The target was an EthD domain-containing protein from Pseudonocardia, with the sequence: MITRFGLAPRLPGLSIPAFQHHWREIHGPIIGVLPGIRRYWQNHAIPEALPWPGFDACSEFDAEDMAAFDAMFSTEHYLTEGQADERRFVDRSRGGAVFARRIGEAVPLLDGHVRMLSFLRGDPSVLAEALAQPERGGAAAAREAFARIPEVPGVFDAVEVLWFADPAAALAHLSSEAGERDRRELAGLVFGTERVLARVHVVV

The starting binder was a 116-residue nanobody: QVQLVESGGGLVQPRGSLRLSCAASGFTFRYIAMSWYRQAPGKEREMVSTISGSGSTINYSDSVKGRFTISRDNAKNTVYLHMNSLKPEDTAVYYCNAIGEFFDPWGQGTQVTVSS

Co-folded model of the target and the binder:
């Protein structure tokens, strides 16, 4: 199982509500019929909750392996309808991806919860070891971690996800002693971090 | 770090042939589907051909079927477009592209001109 994070800013001049509506209601169904998808979640950023991370789209796919992703995105449907629709709402020239392996157990959708996704730049092998430590996340309801596949270049090298009951709990974690400890443990191992606080829309 | 460099374009007579190359670097080429697009003067960029990372799935636009052949050499990180039976309508800038959701790396293009 490989997880792919797809990242792109919205088109200039498109409002956040219009971008999120198009992504959820129009683009999701177009993509959700592609072969090989085991999971397709859209991470919809909560506006103004955190500083803008450089992207507005944050897609999350599971598929069996890299060959499954290759087959998925080389279909006629993706190459025509999928790509054409992306040009209506995202700036593909400033996009990127991360192909990663999960560290530890998958977390099922926690209904009503929000996700704080932290995208990290560093050595993916070093980050994988650091993120495998069980004591991270403080009072978060659940925690996930991912490390980039070293052979597959990407725009980030690891992803840590914390689940909270609501945005206030997520923000409280960032300012807490536990949140400071989590960041301190990564000090010297990361040379860039971007965060998004999001609600999941399930497509597949 | 992703870089795509097209070459092999030029001026050619009708019914002639050309071979375009696209050299790729900065990603794991063998796992990534590749495509050729073209843009004629005053027209929008259109898909010409695609090839999966393994080479097992190949697509062509109707306008080039039977005349053009896409191939790849994963050891050389290179995709090719073999163009036969060229027509004046094939005159365009040809671009290679790596395929992925929200990701749009393109080369600078190579000019193909088929004299009329």
């Amino acid at each position: 199982m490989i997880t792919r994070f797809g990242l792109a800013p919205r088109l200039p001049g498109l409002s956040i509500p219009a971008f999120q509506h198009h992504w959820r209601e129009i683009h999701g169904p177009i993509i959700g019929v592609l072969p090989g998808i085991r999971r397709y979640w859209q991470n919809h950023a909560i506006p103004e909750a955190l500083p803008w991370p450089g992207f507005d789209a944050c897609s999350e796919f599971d598929a069996e392996d890299m060959a499954a992703f290759d087959a998925m995105f080389s279909t006629e449907h993706y190459l025509t309808e999928g790509q054409a629709d992306e040009r209506r709402f995202v700036d593909r020239s400033r996009g990127g991806a991360v192909f990663a392996r999960r560290i530890g157990e998958a977390v099922p959708l926690l209904d009503g919860h929000v996700r704080m996704l932290s995208f990290l730049r560093g050595d993916p092998s070093v980050l994988a070891e650091a993120l495998a430590q069980p004591e991270r996340g403080g009072a978060a309801a659940a925690r996930e971690a991912f490390a980039r596949i070293p052979e597959v270049p990407g725009v980030f090298d690891a992803v840590e996800v914390l689940w909270f009951a609501d945005p206030a709990a997520a923000l409280a974690h960032l300012s807490s002693e536990a949140g400071e400890r989590d960041r301190r443990e990564l000090a010297g191992l990361v040379f860039g971090t971007e965060r998004v606080l999001a609600r999941v829309h399930v497509v597949v | 770090q992703v870089q795509l460099v097209e070459s092999g374009g030029g001026l050619v007579q009708p019914r002639g042939s050309l071979r375009l190359s696209c050299a790729a670097s900065g990603f794991t080429f063998r796992y990534i589907a590749m495509s050729w697009y073209r843009q004629a003067p005053g027209k929008e960029r259109e898909m010409v051909s695609t090839i999966s990372g393994s080479g097992s799935t190949i697509n062509y636009s109707d306008s080039v079927k039977g005349r053009f052949t896409i191939s790849r050499d994963n050891a050389k990180n290179t995709v090719y477009l073999h163009m036969n039976s060229l027509k004046p309508e094939d005159t365009a800038v040809y671009y290679c592209n790596a395929i992925g959701e929200f990701f749009d790396p393109w080369g600078q293009g190579t000019q193909v001109t088929v004299s009329s």

All structures and effects described here came from computation, and none from experiment. Residues are numbered sequentially along each chain, not by an antibody scheme.

The site combined strand, helix and loop residues of the target. The nanobody's third complementarity-determining region (CDR3) reached the strand residues around Arg4 and Gly6 and ran past the target's Tyr78 and Arg92. CDR1 met the target's Met66 and Glu151, CDR2 its Asp70 and Leu79, and the framework its Gln83. Each trial was compared with the parent sequence, meaning the best design up to that point.

The first trial changed Phe102 to Leu in CDR3. The phenyl ring had rested among the target's Gly6, Leu7, Ala8, Ala57, Glu86 and Val90, with the backbone hydrogen-bonded to Glu86. The variant ranked lower and could not be placed reliably on the target. Leucine is hydrophobic but smaller and branched, and it probably filled this largely nonpolar pocket less well than a flat ring.

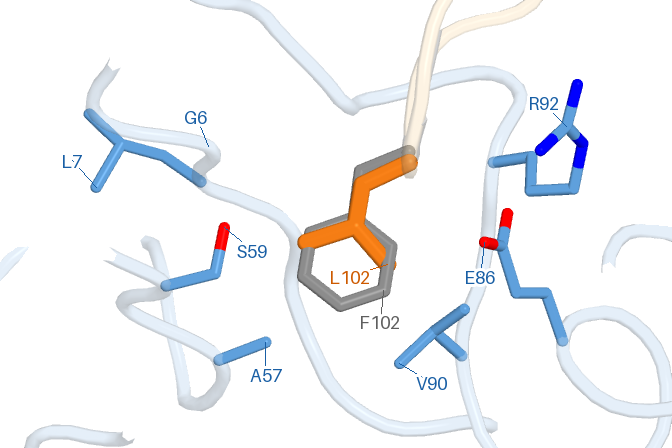
Phe102 to Leu, with the old side chain in gray, the new one in orange and target residues, including Leu7, Ala57 and Val90, in blue. The close-ups each come from a single predicted structure, whose polar contacts are dashed; the text follows the consensus of the predictions, so the two can differ.

Next came Tyr31 to Pro in CDR1, where the tyrosine had lain against the target's Met66. This design came out behind in the prediction. Its docking was uncertain, perhaps because proline removed the aromatic contact with methionine, restricted the loop's backbone, or both.

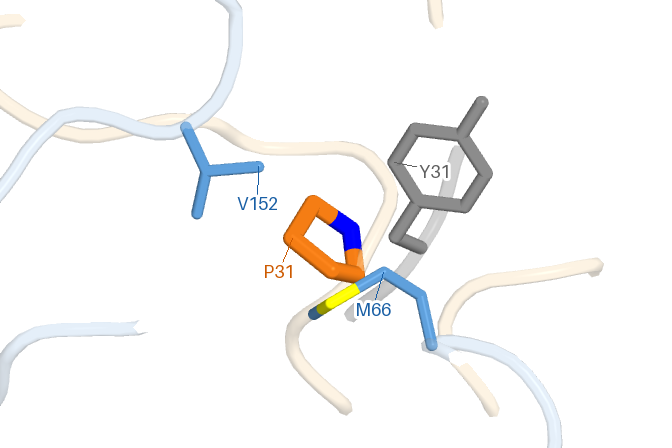
Tyr31 to Pro, beside target Met66 and Val152.

Glu101 to His altered a well-connected CDR3 residue. The glutamate had formed a salt bridge with target Arg4, a hydrogen bond with Ser59 and backbone hydrogen bonds with Arg4 and Tyr78, while leaning on Phe61 and Phe73. The substitution was predicted to be damaging, and no dependable complex emerged. Histidine, lacking a negative charge, was presumably a poor partner for the arginine.

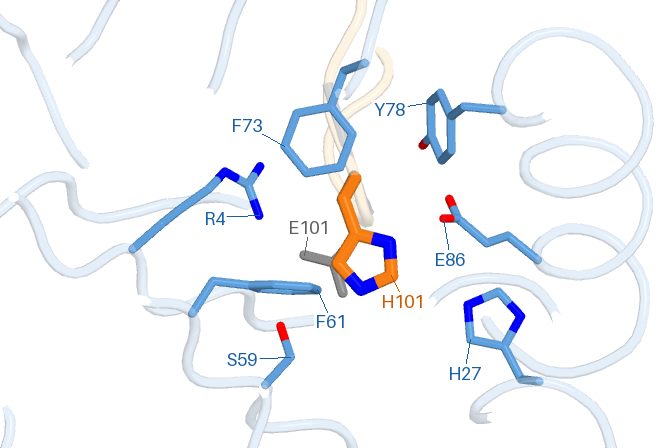
Glu101 to His, among target residues including Arg4, Ser59, Phe61 and Tyr78.

Phe102 to Ala put a methyl group where the binder's ring had met target Leu7, Ala57 and Val90. By the model, this variant was far less likely to bind. It settled into no clear position, and a penalty greater than leucine's suggested that the volume filled in the pocket mattered.

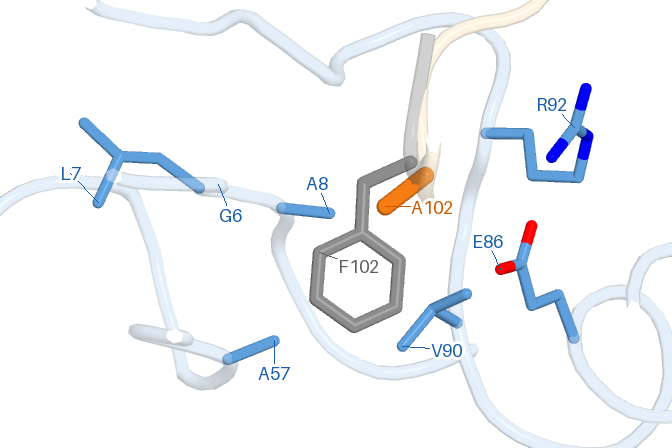
Phe102 to Ala, with target Gly6, Leu7, Ala8, Ala57 and Val90 nearby.

Phe102 to Tyr added a hydroxyl to the ring in that same pocket. The design underperformed in silico, with its placement left in doubt. Aromaticity alone was apparently insufficient: the hydroxyl may have crowded the pocket or been buried without a good partner.

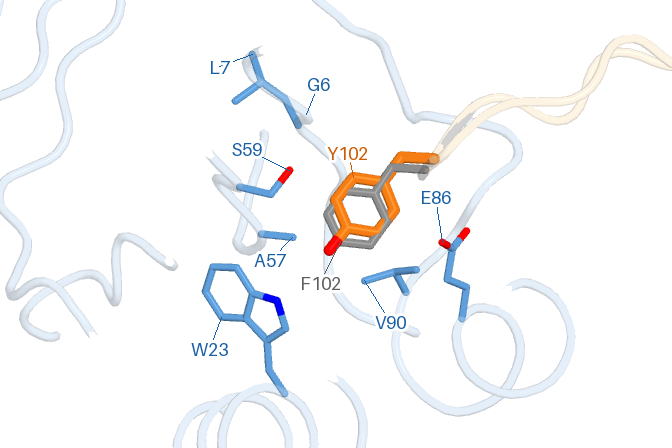
Phe102 to Tyr, surrounded by target residues including Trp23, Ala57, Ser59 and Glu86.

In CDR1, Ile32 to Tyr replaced a residue that had only grazed the target's Asp70. The variant ranked higher and became the parent sequence. The tyrosine lightly touched target Asp70 and Phe99, and the binder's Phe102 gained a backbone-to-backbone hydrogen bond with target Gly96. The benefit may therefore have been partly indirect, through the seating of CDR3.

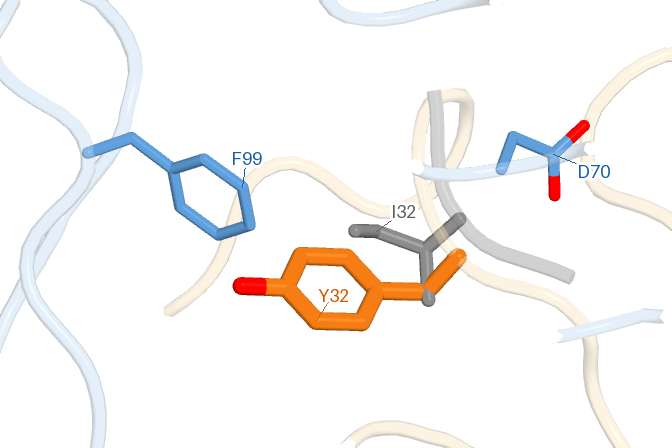
Ile32 to Tyr, near target Asp70 and Phe99.

On this background, Phe102 to Ser exchanged the binder's pocket residue, now also bonded to target Gly96, for a small polar one. It came out far behind in the prediction, and no trustworthy arrangement was found. Like alanine, serine probably left most of the pocket empty.

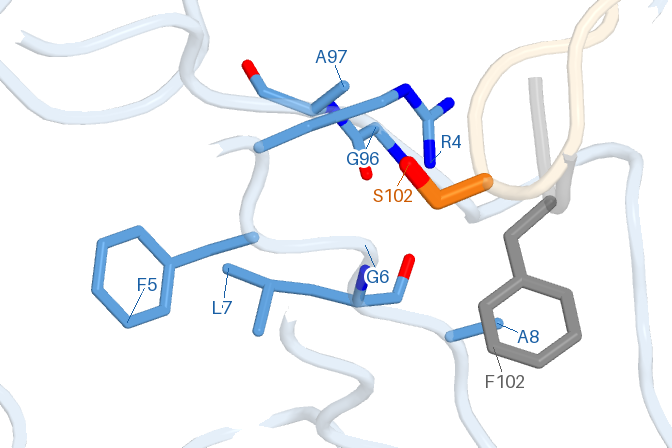
Phe102 to Ser, laid onto the earlier design's pose, with target residues including Arg4 through Ala8 and Gly96.

Asp104 to Gln changed a CDR3 residue that had lain against the target's Arg92 in a salt bridge. The variant ranked far lower. Its binding geometry was unresolved, but the likely cause was that a neutral amide could not replace the ion pair.

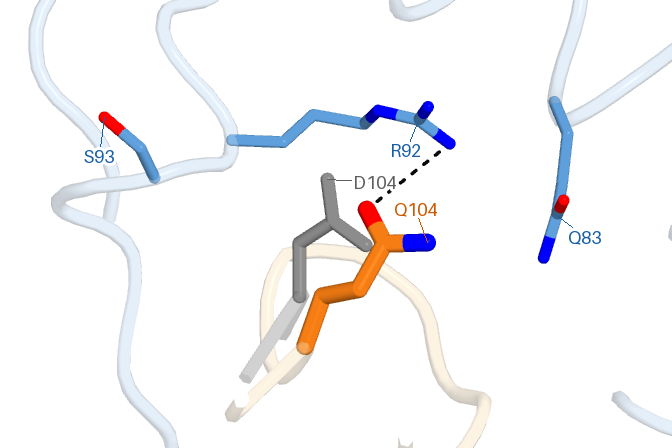
Asp104 to Gln, with target Gln83, Arg92 and Ser93.

Asp104 to Glu lengthened the same partner of target Arg92 by one methylene group. This was predicted to be advantageous and was carried forward. Glutamate formed salt bridges with both Arg87 and Arg92 of the target, stayed packed against Arg92 and added a hydrogen bond between their backbones. In this parent sequence, the extra reach may have helped one carboxylate serve both arginines.

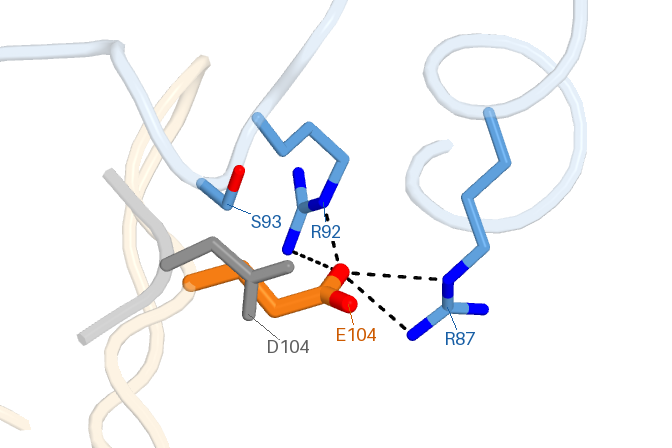
Asp104 to Glu, with target Arg87, Arg92 and Ser93.

The following trial took the binder's Phe103 to Trp. In the parent sequence, the phenylalanine had made only glancing contact with target Arg92 and Gly95. The variant came out far ahead in the prediction and was kept. Trp103 made a backbone hydrogen bond to Arg92, and the binder's Tyr32 settled against target Phe99, although Phe102 lost its bond to Gly96. The larger ring may have adjusted how the loops sat, but these modest changes did not fully explain so large a gain.

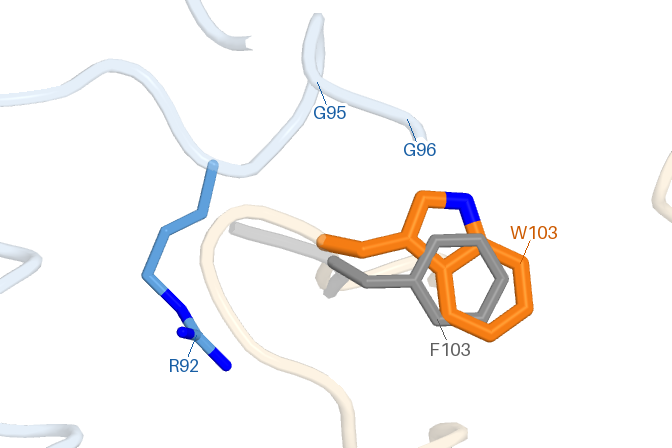
Phe103 to Trp, alongside target Arg92, Gly95 and Gly96.

Thr28 to Arg replaced a CDR1 residue that had hydrogen-bonded to the backbone of target Glu151. The design underperformed by a wide margin in silico. Arginine merely brushed the target's Glu151, Val152 and Pro153, and the hydrogen bond was gone. A short hydroxyl side chain seemed to suit this loop better than a long cation, despite the nearby acid.

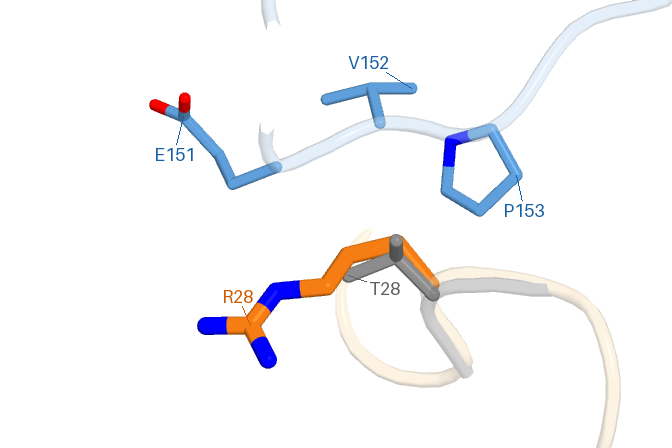
Thr28 to Arg, beside target Glu151, Val152 and Pro153.

Ile99 to Val removed one carbon from a CDR3 side chain that had nestled against target Phe73, Tyr78 and Leu79. The variant was more likely to bind, by the model, and became the parent sequence. Valine kept the same partners, so the contacts offered no explanation, though it may have fitted with less crowding.

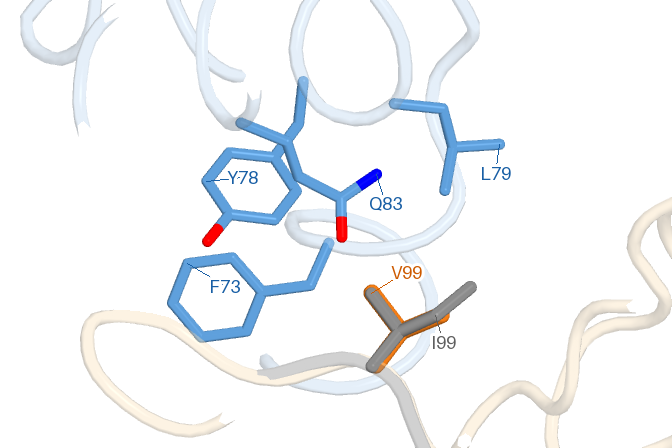
Ile99 to Val, with target Phe73, Tyr78, Leu79 and Gln83.

Trp103 to Ile exchanged the binder's indole, which by then rested on target Gly96, for a branched aliphatic group. The substitution was predicted to be severely damaging. Isoleucine still touched Gly96 and made a backbone hydrogen bond to target Arg92, but the binder's Tyr32 no longer packed against target Phe99. Since that packing had first appeared with tryptophan, the indole plausibly supported the interface beyond its own contacts.

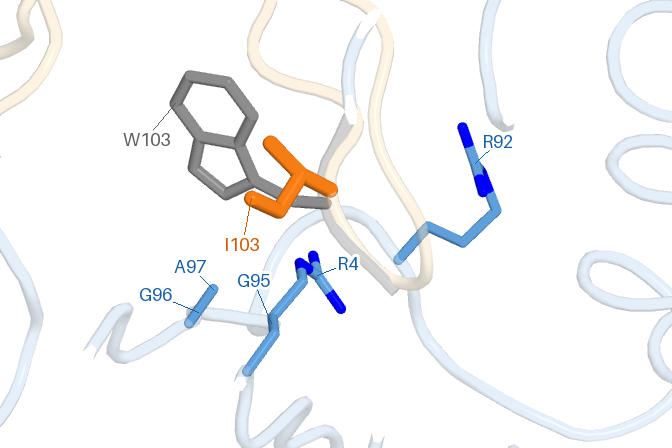
Trp103 to Ile, near target residues including Arg92, Gly95 and Gly96.

Ala33 to Pro changed a CDR1 residue that had scarcely reached the target's Asp70 and Ser74. It outperformed the parent sequence in silico and was retained. Proline pressed against target Phe73 and Ser74, while the binder's Val99 gave up its contact with Phe73. In CDR2, Thr57 now met Ser74, and Asn59 hydrogen-bonded to that serine's backbone. The ring probably supplied nonpolar surface and a fixed backbone shape that suited this target helix.

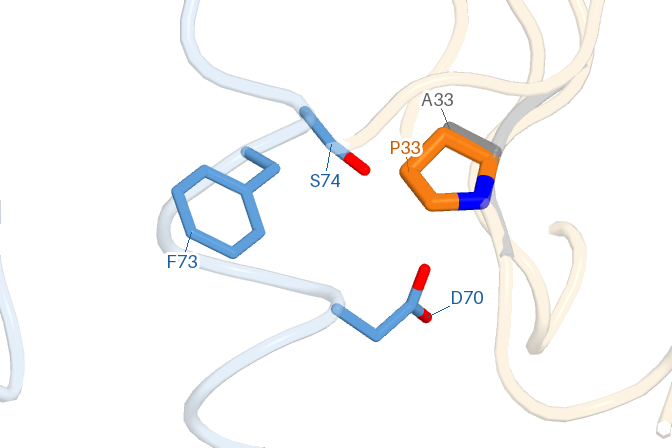
Ala33 to Pro, with target Asp70, Phe73 and Ser74.

Glu104 to Asp restored the binder's original residue where glutamate had bridged target Arg87 and Arg92. The two designs ranked about level, and glutamate stayed. Aspartate now made the same contacts, including both salt bridges. Charge thus appeared to be the lasting requirement, whereas the value of length depended on the surrounding sequence.

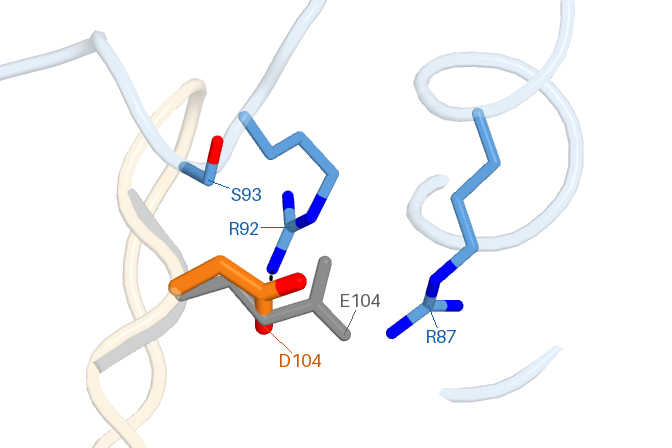
Glu104 to Asp, with target Arg87, Arg92 and Ser93.

The best design combined Ile32 to Tyr, Ala33 to Pro, Ile99 to Val, Phe103 to Trp and Asp104 to Glu. It ranked far higher than the starting nanobody, and its interface was predicted with confidence. Its sequence was: QVQLVESGGGLVQPRGSLRLSCAASGFTFRYYPMSWYRQAPGKEREMVSTISGSGSTINYSDSVKGRFTISRDNAKNTVYLHMNSLKPEDTAVYYCNAVGEFWEPWGQGTQVTVSS

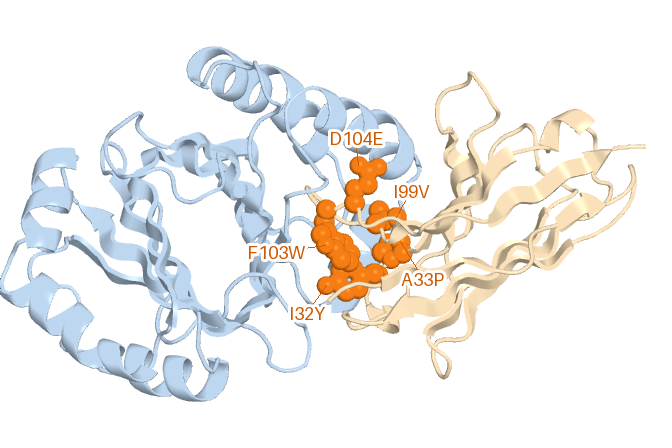
The final complex, with the target in pale blue, the binder in pale orange and the side chains that differ from the start as orange spheres.

Against this target, the predictions favored a binder anchored by CDR3. They called for phenylalanine at position 102 in the pocket by target Leu7, Ala57 and Val90, glutamate at 101 facing target Arg4, and an acidic residue at 104 facing target Arg87 and Arg92. Tryptophan was strongly preferred at 103, and valine was preferred to isoleucine at 99. In CDR1, they favored a hydrogen-bonding threonine at 28, tyrosines at 31 and 32 against target Met66 and Phe99, and proline at 33 against target Phe73 and Ser74. The changes to avoid, by the model, were a smaller or hydroxyl-bearing side chain at 102, loss of the negative charge at 101 or 104, isoleucine at 103, arginine at 28 and proline at 31.